Mutating a nanobody against CutA

We began with a 114-residue nanobody directed at CutA, a bacterial divalent-cation tolerance protein.

Target sequence: MKFLFVYVTCKDRAEALNVGRAVVEARLAACANIIDGMDSIYWWQGELQVEKEAILIMKSRRDLFAELTAKVKSVHSYQVPCVVALPIEAGNEDYLNWLMAETKAIDMTK

Starting nanobody: QVQLQESGGGLVQAGGSLRLSCAASGSDSSFEYMGWYRQAPGKQREFVAISDDDDTYYAGSVKGRFTISRDNAKNTVYLQMNSLEPEDTAVYYCNVLVNEKGYWGQGTQVTVSA

In silico complex, binder last:
Amino acid sequence: MKFLFVYVTCKDRAEALNVGRAVVEARLAACANIIDGMDSIYWWQGELQVEKEAILIMKSRRDLFAELTAKVKSVHSYQVPCVVALPIEAGNEDYLNWLMAETKAIDMTK
Amino acid sequence: QVQLQESGGGLVQAGGSLRLSCAASGSDSSFEYMGWYRQAPGKQREFVAISDDDDTYYAGSVKGRFTISRDNAKNTVYLQMNSLEPEDTAVYYCNVLVNEKGYWGQGTQVTVSA
């Protein structure tokens, strides 16, 4: 099983909570962590932006990532939201078992 | 197409043992993971155990009682279930991932009587 550390940026804490809640309620991630107070610098439509944002971190599985991304996009305010993932190289056994137990099974095909 | 054949279910008294098997066919590629889920009447399907090439993972309710193993030469996954309890009564489904697609068996009934 490949576990993922999922990184999402949101316009503020309220959005990060809302998105994280939607994903966890759907069992597409086992948990969500919200960190407020990030400064972001990026190019958008030819202009350099400096914005306050919030960080949403979720722990999930590679086989759920496409569904997770779709859920984030469905509730996120951004046209092009940051939804990226890093592989979890290692974790304590009991935590990873819990992650498996708290996420949904992949959908049955037809 | 991938096909899964489950076997080994049945009726057993509490404290007894069963061994489930699931043989996979119809893929030239190695299976990334093979495992088991279960569904009791009126409940959602729940995780039991999964094996990949490197690691095994177990639901807390079965850890220490159930053992998952694979025979990669036969594309077969096994679930040895010991110290069975009435709460283990469910349909057990084989689940596999290959070529980024998940597949499910039709299920095998396990019934544990008090």

Every structure and every effect on binding described here came from a prediction model, not from the laboratory. Residues are numbered sequentially along each chain, without an antibody scheme.

The nanobody sat against both ends of the target chain. In CDR1, Tyr33 lay on the target's Met1 and hydrogen-bonded to its Asp63. In CDR2, Asp52 bonded to the backbone of Met1, Tyr57 rested on Met1, Phe3 and Leu96, and the backbone of Tyr58 bonded to Asn97. From the framework, Phe47 covered the target's helical Met100 and Ala101, Lys63 formed salt bridges with Glu93 and Asp94, and Tyr37 and Trp104 met the C-terminal tail. Each step mutated the working design, meaning the best nanobody so far.

Step 1. Glu32→Asp/Tyr33→His/Tyr57→Phe/Gly102→Ala versus the working design: a large predicted advantage to the working design. The variant could not be placed confidently on the target. Histidine shortened the side chain that had reached Asp63, and phenylalanine removed a hydroxyl beside Met1, but neither could be singled out.

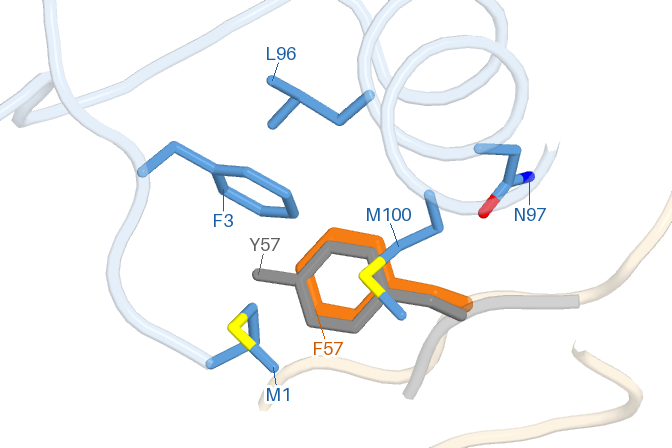
Tyr57→Phe near Met1, Phe3 and Leu96, with the old side chain gray, the new one orange and target residues blue. Here and below, any dashes link polar atoms that lie close in one sampled model; the text follows the consensus of the predictions, so the two can differ.

Step 2. We assessed Ser29→Phe/Asn99→Asp/Glu100→Asp/Lys101→Leu, and it was predicted to underperform the working design. None of these CDR1 and CDR3 positions had held the target steadily. Leu101 now touched the target's Lys110, Tyr57 gained its Met100, and Leu97 gained Ile106, so the contacts did not explain the decline.

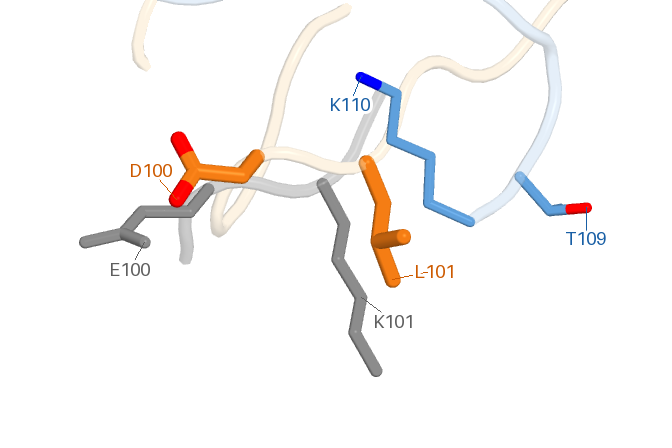
Lys101→Leu/Glu100→Asp with the target's Thr109 and Lys110.

Step 3. Swapping in Glu32→Gln/Tyr57→Val/Tyr58→Ser/Gly102→Ala left a much weaker predicted binder, with no dependable pose. Two neighboring CDR2 rings had gone at once. Valine was plausibly too short to span the target's Met1, Phe3 and Leu96 as Tyr57 had.

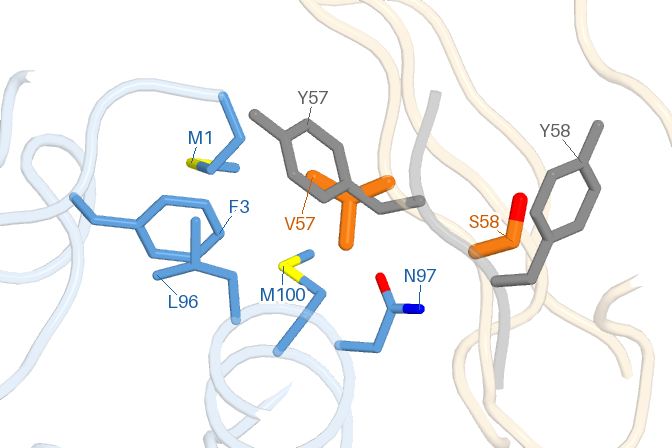
Tyr57→Val/Tyr58→Ser with the target's Met1, Phe3, Leu96 and Asn97.

Step 4. Glu32→Arg/Tyr33→Glu/Ile50→Arg/Tyr57→Pro against the working design: the prediction heavily favored the working design. No clear pose emerged. An acid replaced the tyrosine bonded to the target's acidic Asp63, inviting repulsion, while proline removed the ring at 57 and may have strained CDR2.

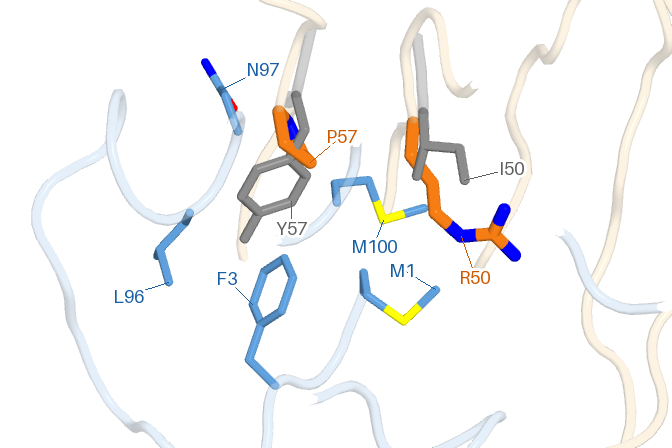
Tyr57→Pro/Ile50→Arg with the target's Met1, Phe3, Leu96 and Met100.

Step 5. Next came Tyr33→Gln/Tyr57→Leu/Tyr58→Phe/Gly102→Ser, which fell far short of the working design in predicted binding. Its placement was uncertain. Glutamine could still hydrogen-bond and leucine was still hydrophobic, but both flat rings that had covered the target's Met1 were gone, a possible cause.

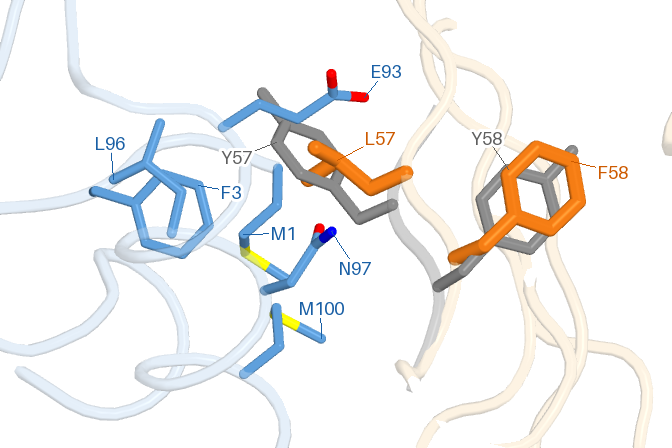
Tyr57→Leu/Tyr58→Phe with the target's Met1, Phe3, Leu96 and Asn97.

Step 6. Introducing Tyr33→Arg/Asp52→Asn/Tyr58→Phe/Gly102→Val made the expected binding much weaker, and the model settled on no reliable pose. Arginine might have paired with the target's Asp63, but it displaced a ring lying on Met1. Valine also added bulk where Gly102 in CDR3 had skimmed Ile106 and Thr109.

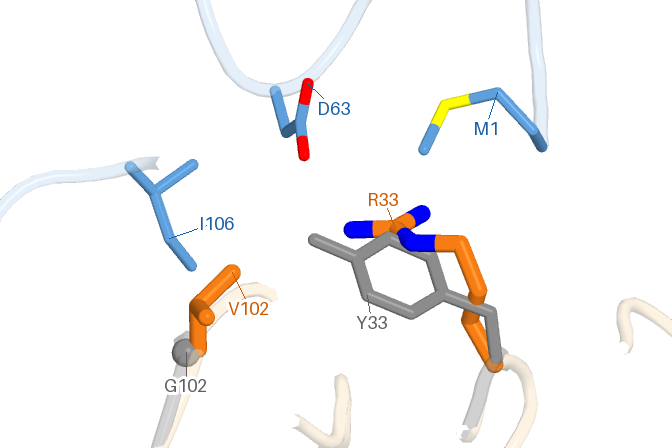
Tyr33→Arg/Gly102→Val laid onto the earlier design's pose, with the target's Met1, Asp63 and Ile106.

Step 7. Phe31→Tyr/Glu32→Asp/Leu97→Tyr/Glu100→Asp versus the working design: predicted advantage to the variant. Two CDR3 positions that had lacked steady partners now engaged the target, Tyr97 lying against Asp63 and Asp100 forming a salt bridge with Arg62. Positions 31 and 32 held nothing steadily. The new contacts probably helped, although Asp100 had formed no such bridge in step 2. All four mutations were carried forward.

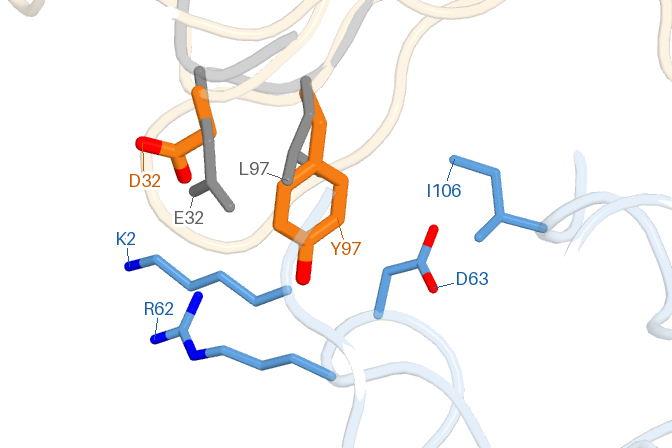
Leu97→Tyr/Glu32→Asp with the target's Lys2, Arg62, Asp63 and Ile106.

Step 8. We tested Asp52→Phe/Tyr58→Lys/Tyr97→Phe/Asp100→Arg, and it was computed to bind far less well than the new working design. No pose was trustworthy. Arginine put a positive charge where Asp100 had paired with the target's positive Arg62, and Phe52 could not accept a hydrogen bond from Met1.

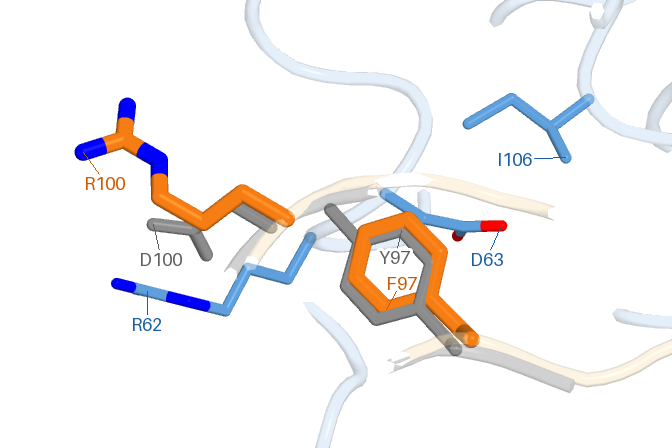
Tyr97→Phe/Asp100→Arg with the target's Arg62, Asp63 and Ile106.

Step 9. With Asp52→Ala/Asp100→Asn/Gly102→Leu/Tyr103→Phe, the nanobody became a much weaker predicted binder whose position was unresolved. Asparagine kept the shape of Asp100 but lacked the charge that attracted the target's Arg62. Leucine may have crowded the tail, where Gly102 in the working design made a backbone hydrogen bond to Thr109.

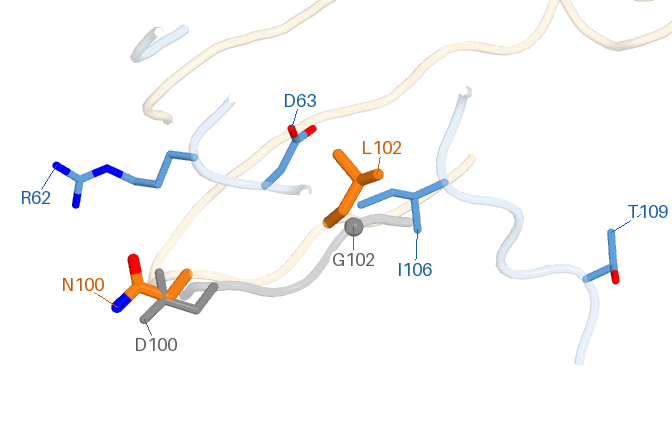
Gly102→Leu/Asp100→Asn with the target's Arg62, Ile106 and Thr109.

Step 10. Asp32→His/Tyr33→Asp/Ile50→Arg/Gly102→Asp against the working design: the predicted advantage stayed with the working design. Asp33 bonded to the backbone of the target's Met1 but gave up Asp63, and Tyr57 lost Met1. Asp102 lost the Thr109 bond and sat close to Asp63, acid beside acid. These costs apparently outweighed the gains: Arg50 reached Met1, Asp52 paired with Lys2, and framework Arg45 engaged the tail.

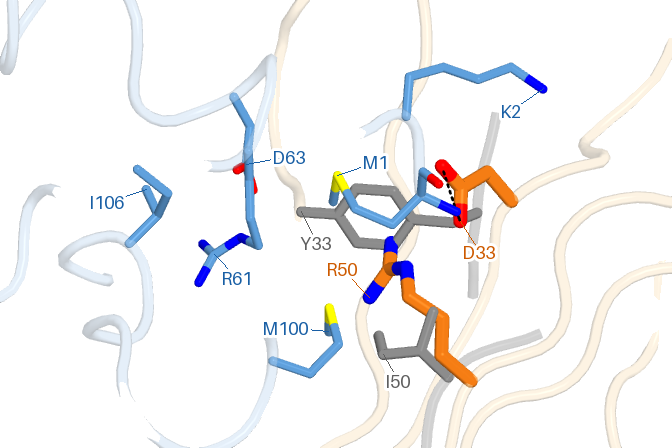
Tyr33→Asp/Ile50→Arg with the target's Met1, Lys2, Asp63 and Met100.

Step 11. We assessed Ile50→Leu/Asp52→Ile/Tyr97→Gln/Tyr103→Thr, and the prediction put it far behind the working design, without a convincing pose. Leucine reshaped the side chain resting on the target's Met100, isoleucine lacked the acceptor for Met1, and glutamine removed the ring against Asp63. Their separate costs remained unknown.

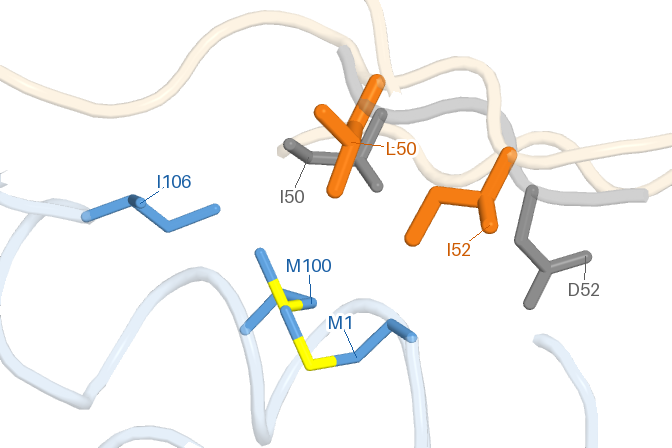
Ile50→Leu/Asp52→Ile with the target's Met1, Met100 and Ile106.

Step 12. Swapping in Tyr57→Phe/Asn95→Ile/Tyr97→Leu/Gly102→Met sharply weakened predicted binding and left the pose in doubt. It undid the tyrosine against the target's Asp63 and put a long side chain beside Thr109. As in step 1, positions 57 and 102 changed together, so the value of the Tyr57 hydroxyl stayed unclear.

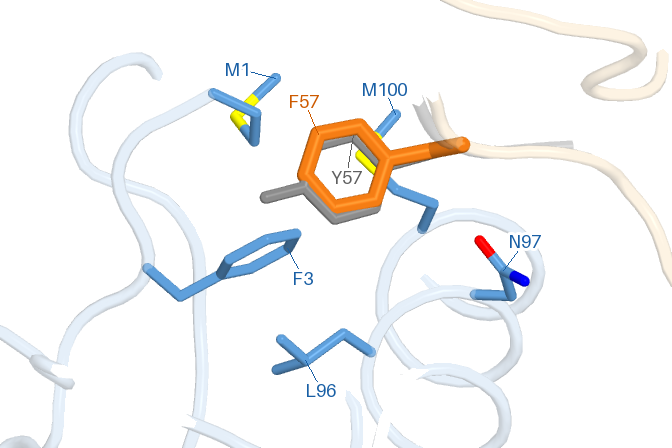
Tyr57→Phe with the target's Met1, Phe3, Leu96 and Asn97.

Step 13. Tyr31→Phe/Tyr97→Gly/Asn99→Asp/Lys101→Leu versus the working design: a wide predicted margin for the working design. Of these four residues, only Tyr97 had steadily touched the target, and glycine lost that contact with Asp63. Tyr57 also lost Met1, and Gly102 its bond to Thr109, suggesting that the ring at 97 had helped seat the wider interface.

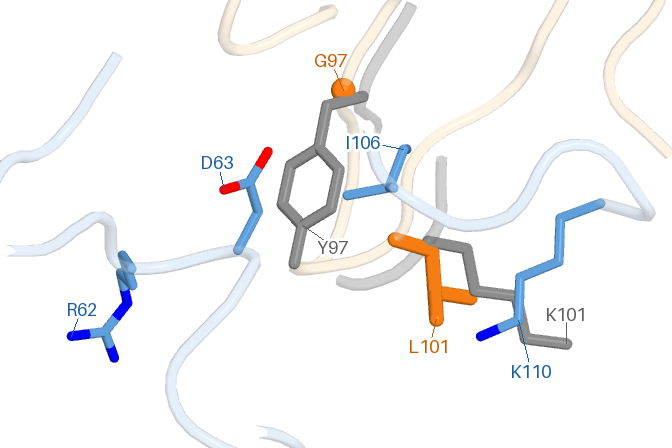
Tyr97→Gly/Lys101→Leu with the target's Arg62, Asp63, Ile106 and Lys110.

Step 14. We tried Tyr57→Trp/Tyr58→Ala/Tyr97→Val/Tyr103→His, which was modelled to perform far below the working design. Despite its size, Trp57 kept only the target's Met1 and Phe3, losing Leu96. Ala58 retained the Asn97 bond, as a backbone contact can. Val97 touched Ile106 instead of Asp63, Gly102 switched from Thr109 to Asp107, and Trp104 lost Ile106, so the fit along the tail seemed to have shifted.

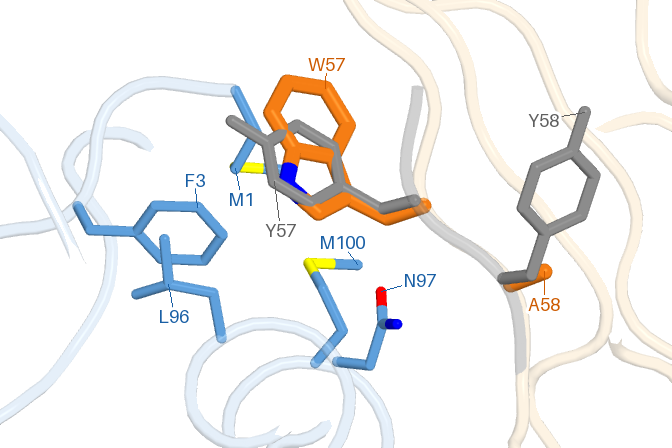
Tyr57→Trp/Tyr58→Ala with the target's Met1, Phe3, Leu96 and Asn97.

Step 15. Introducing Tyr33→Ile/Asp52→Gln/Tyr57→Gln/Asp100→Arg left a far poorer predicted binder with no credible placement. All three side chains holding the target's Met1 had changed, and the charge facing Arg62 was reversed. Polar glutamine at 57 was probably ill suited to Phe3 and Leu96.

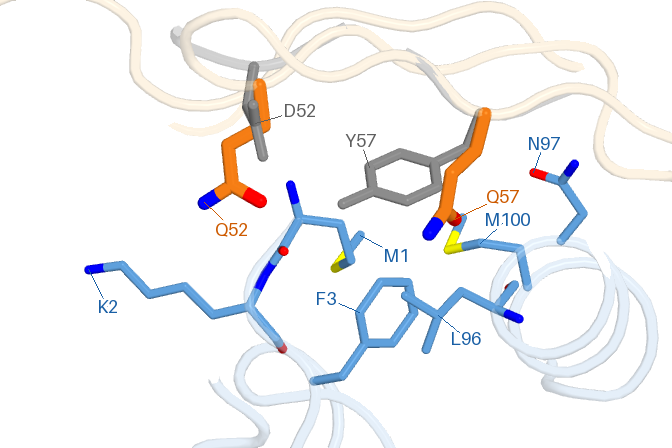
Tyr57→Gln/Asp52→Gln laid onto the earlier design's pose, with the target's Met1, Lys2, Phe3 and Leu96.

Step 16. Tyr33→Phe/Tyr57→Asp/Tyr97→Asn/Gly102→Arg against the working design: the computed advantage went strongly to the working design. The pose was again uncertain. Phe33 had no hydroxyl to offer the target's Asp63, Asn97 on the binder had no ring to lay against it, and Asp57 brought charge to a hydrophobic patch.

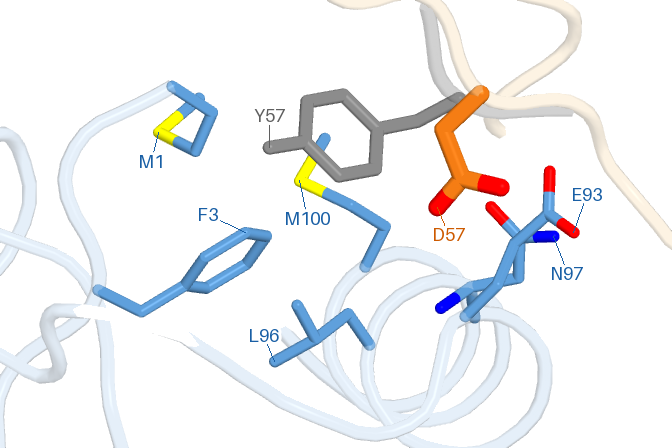
Tyr57→Asp laid onto the earlier design's pose, with the target's Met1, Phe3, Glu93 and Leu96.

Step 17. We assessed Asp32→Glu/Asp52→Gly/Asp54→Glu/Lys101→Leu, and it was predicted to outperform the working design. Glu32, one carbon longer than aspartate, lay against the target's Lys2 and formed a salt bridge with Arg62, which it had not done in the starting design. Gly52 only grazed Met1, but Asp55 took over the bond to that backbone, perhaps using the freed space. Tyr57 gained Asn97, while Glu54 and Leu101 made no steady contact. All four mutations were kept, with none individually credited.

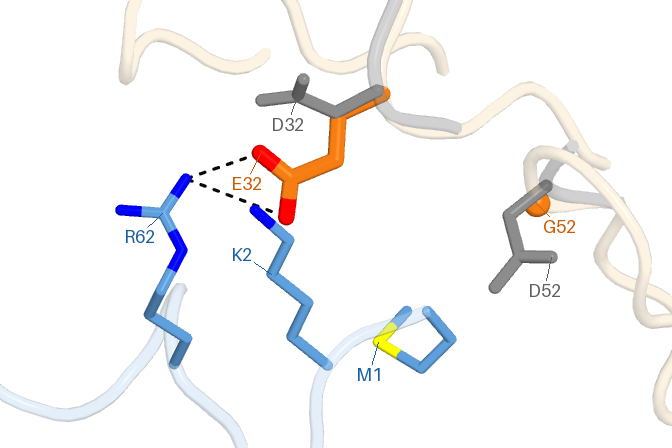
Asp32→Glu/Asp52→Gly with the target's Met1, Lys2 and Arg62.

That variant was the best overall, with a confidently modelled interface and far better predicted binding than the start. Its net changes were Phe31→Tyr/Asp52→Gly/Asp54→Glu/Leu97→Tyr/Glu100→Asp/Lys101→Leu.

Final nanobody: QVQLQESGGGLVQAGGSLRLSCAASGSDSSYEYMGWYRQAPGKQREFVAISGDEDTYYAGSVKGRFTISRDNAKNTVYLQMNSLEPEDTAVYYCNVYVNDLGYWGQGTQVTVSA

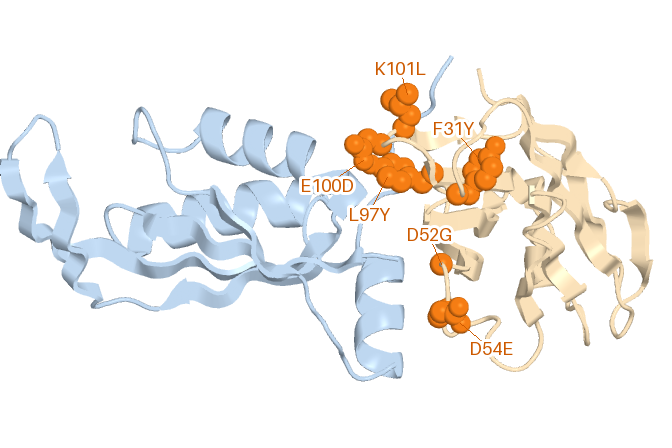
The whole final complex, with the target pale blue, the binder pale orange and side chains that differ from the start as orange spheres.

So what did this target want? Because mutations always came in groups, the lessons were inferences. The predictions favored three binder tyrosines: Tyr57 across the target's Met1, Phe3 and Leu96, Tyr33 between Met1 and Asp63, and Tyr97 against Asp63 and Ile106. Every variant replacing one of them fared worse, even with another aromatic residue.

They also favored acids at binder positions 32 and 100 facing the target's Arg62, and an acceptor for the Met1 backbone, which Asp55 could supply when position 52 was glycine. Gly102 suited the close approach to the tail. Around these, the best design kept hydrophobic Phe47 and Ile50 on Met100, Tyr37 and Trp104 on the tail, and Lys63 paired with Asp94. The predictions argued against any side chain at binder position 102, removing or reversing the charge at 100, and setting an acid beside the target's Asp63.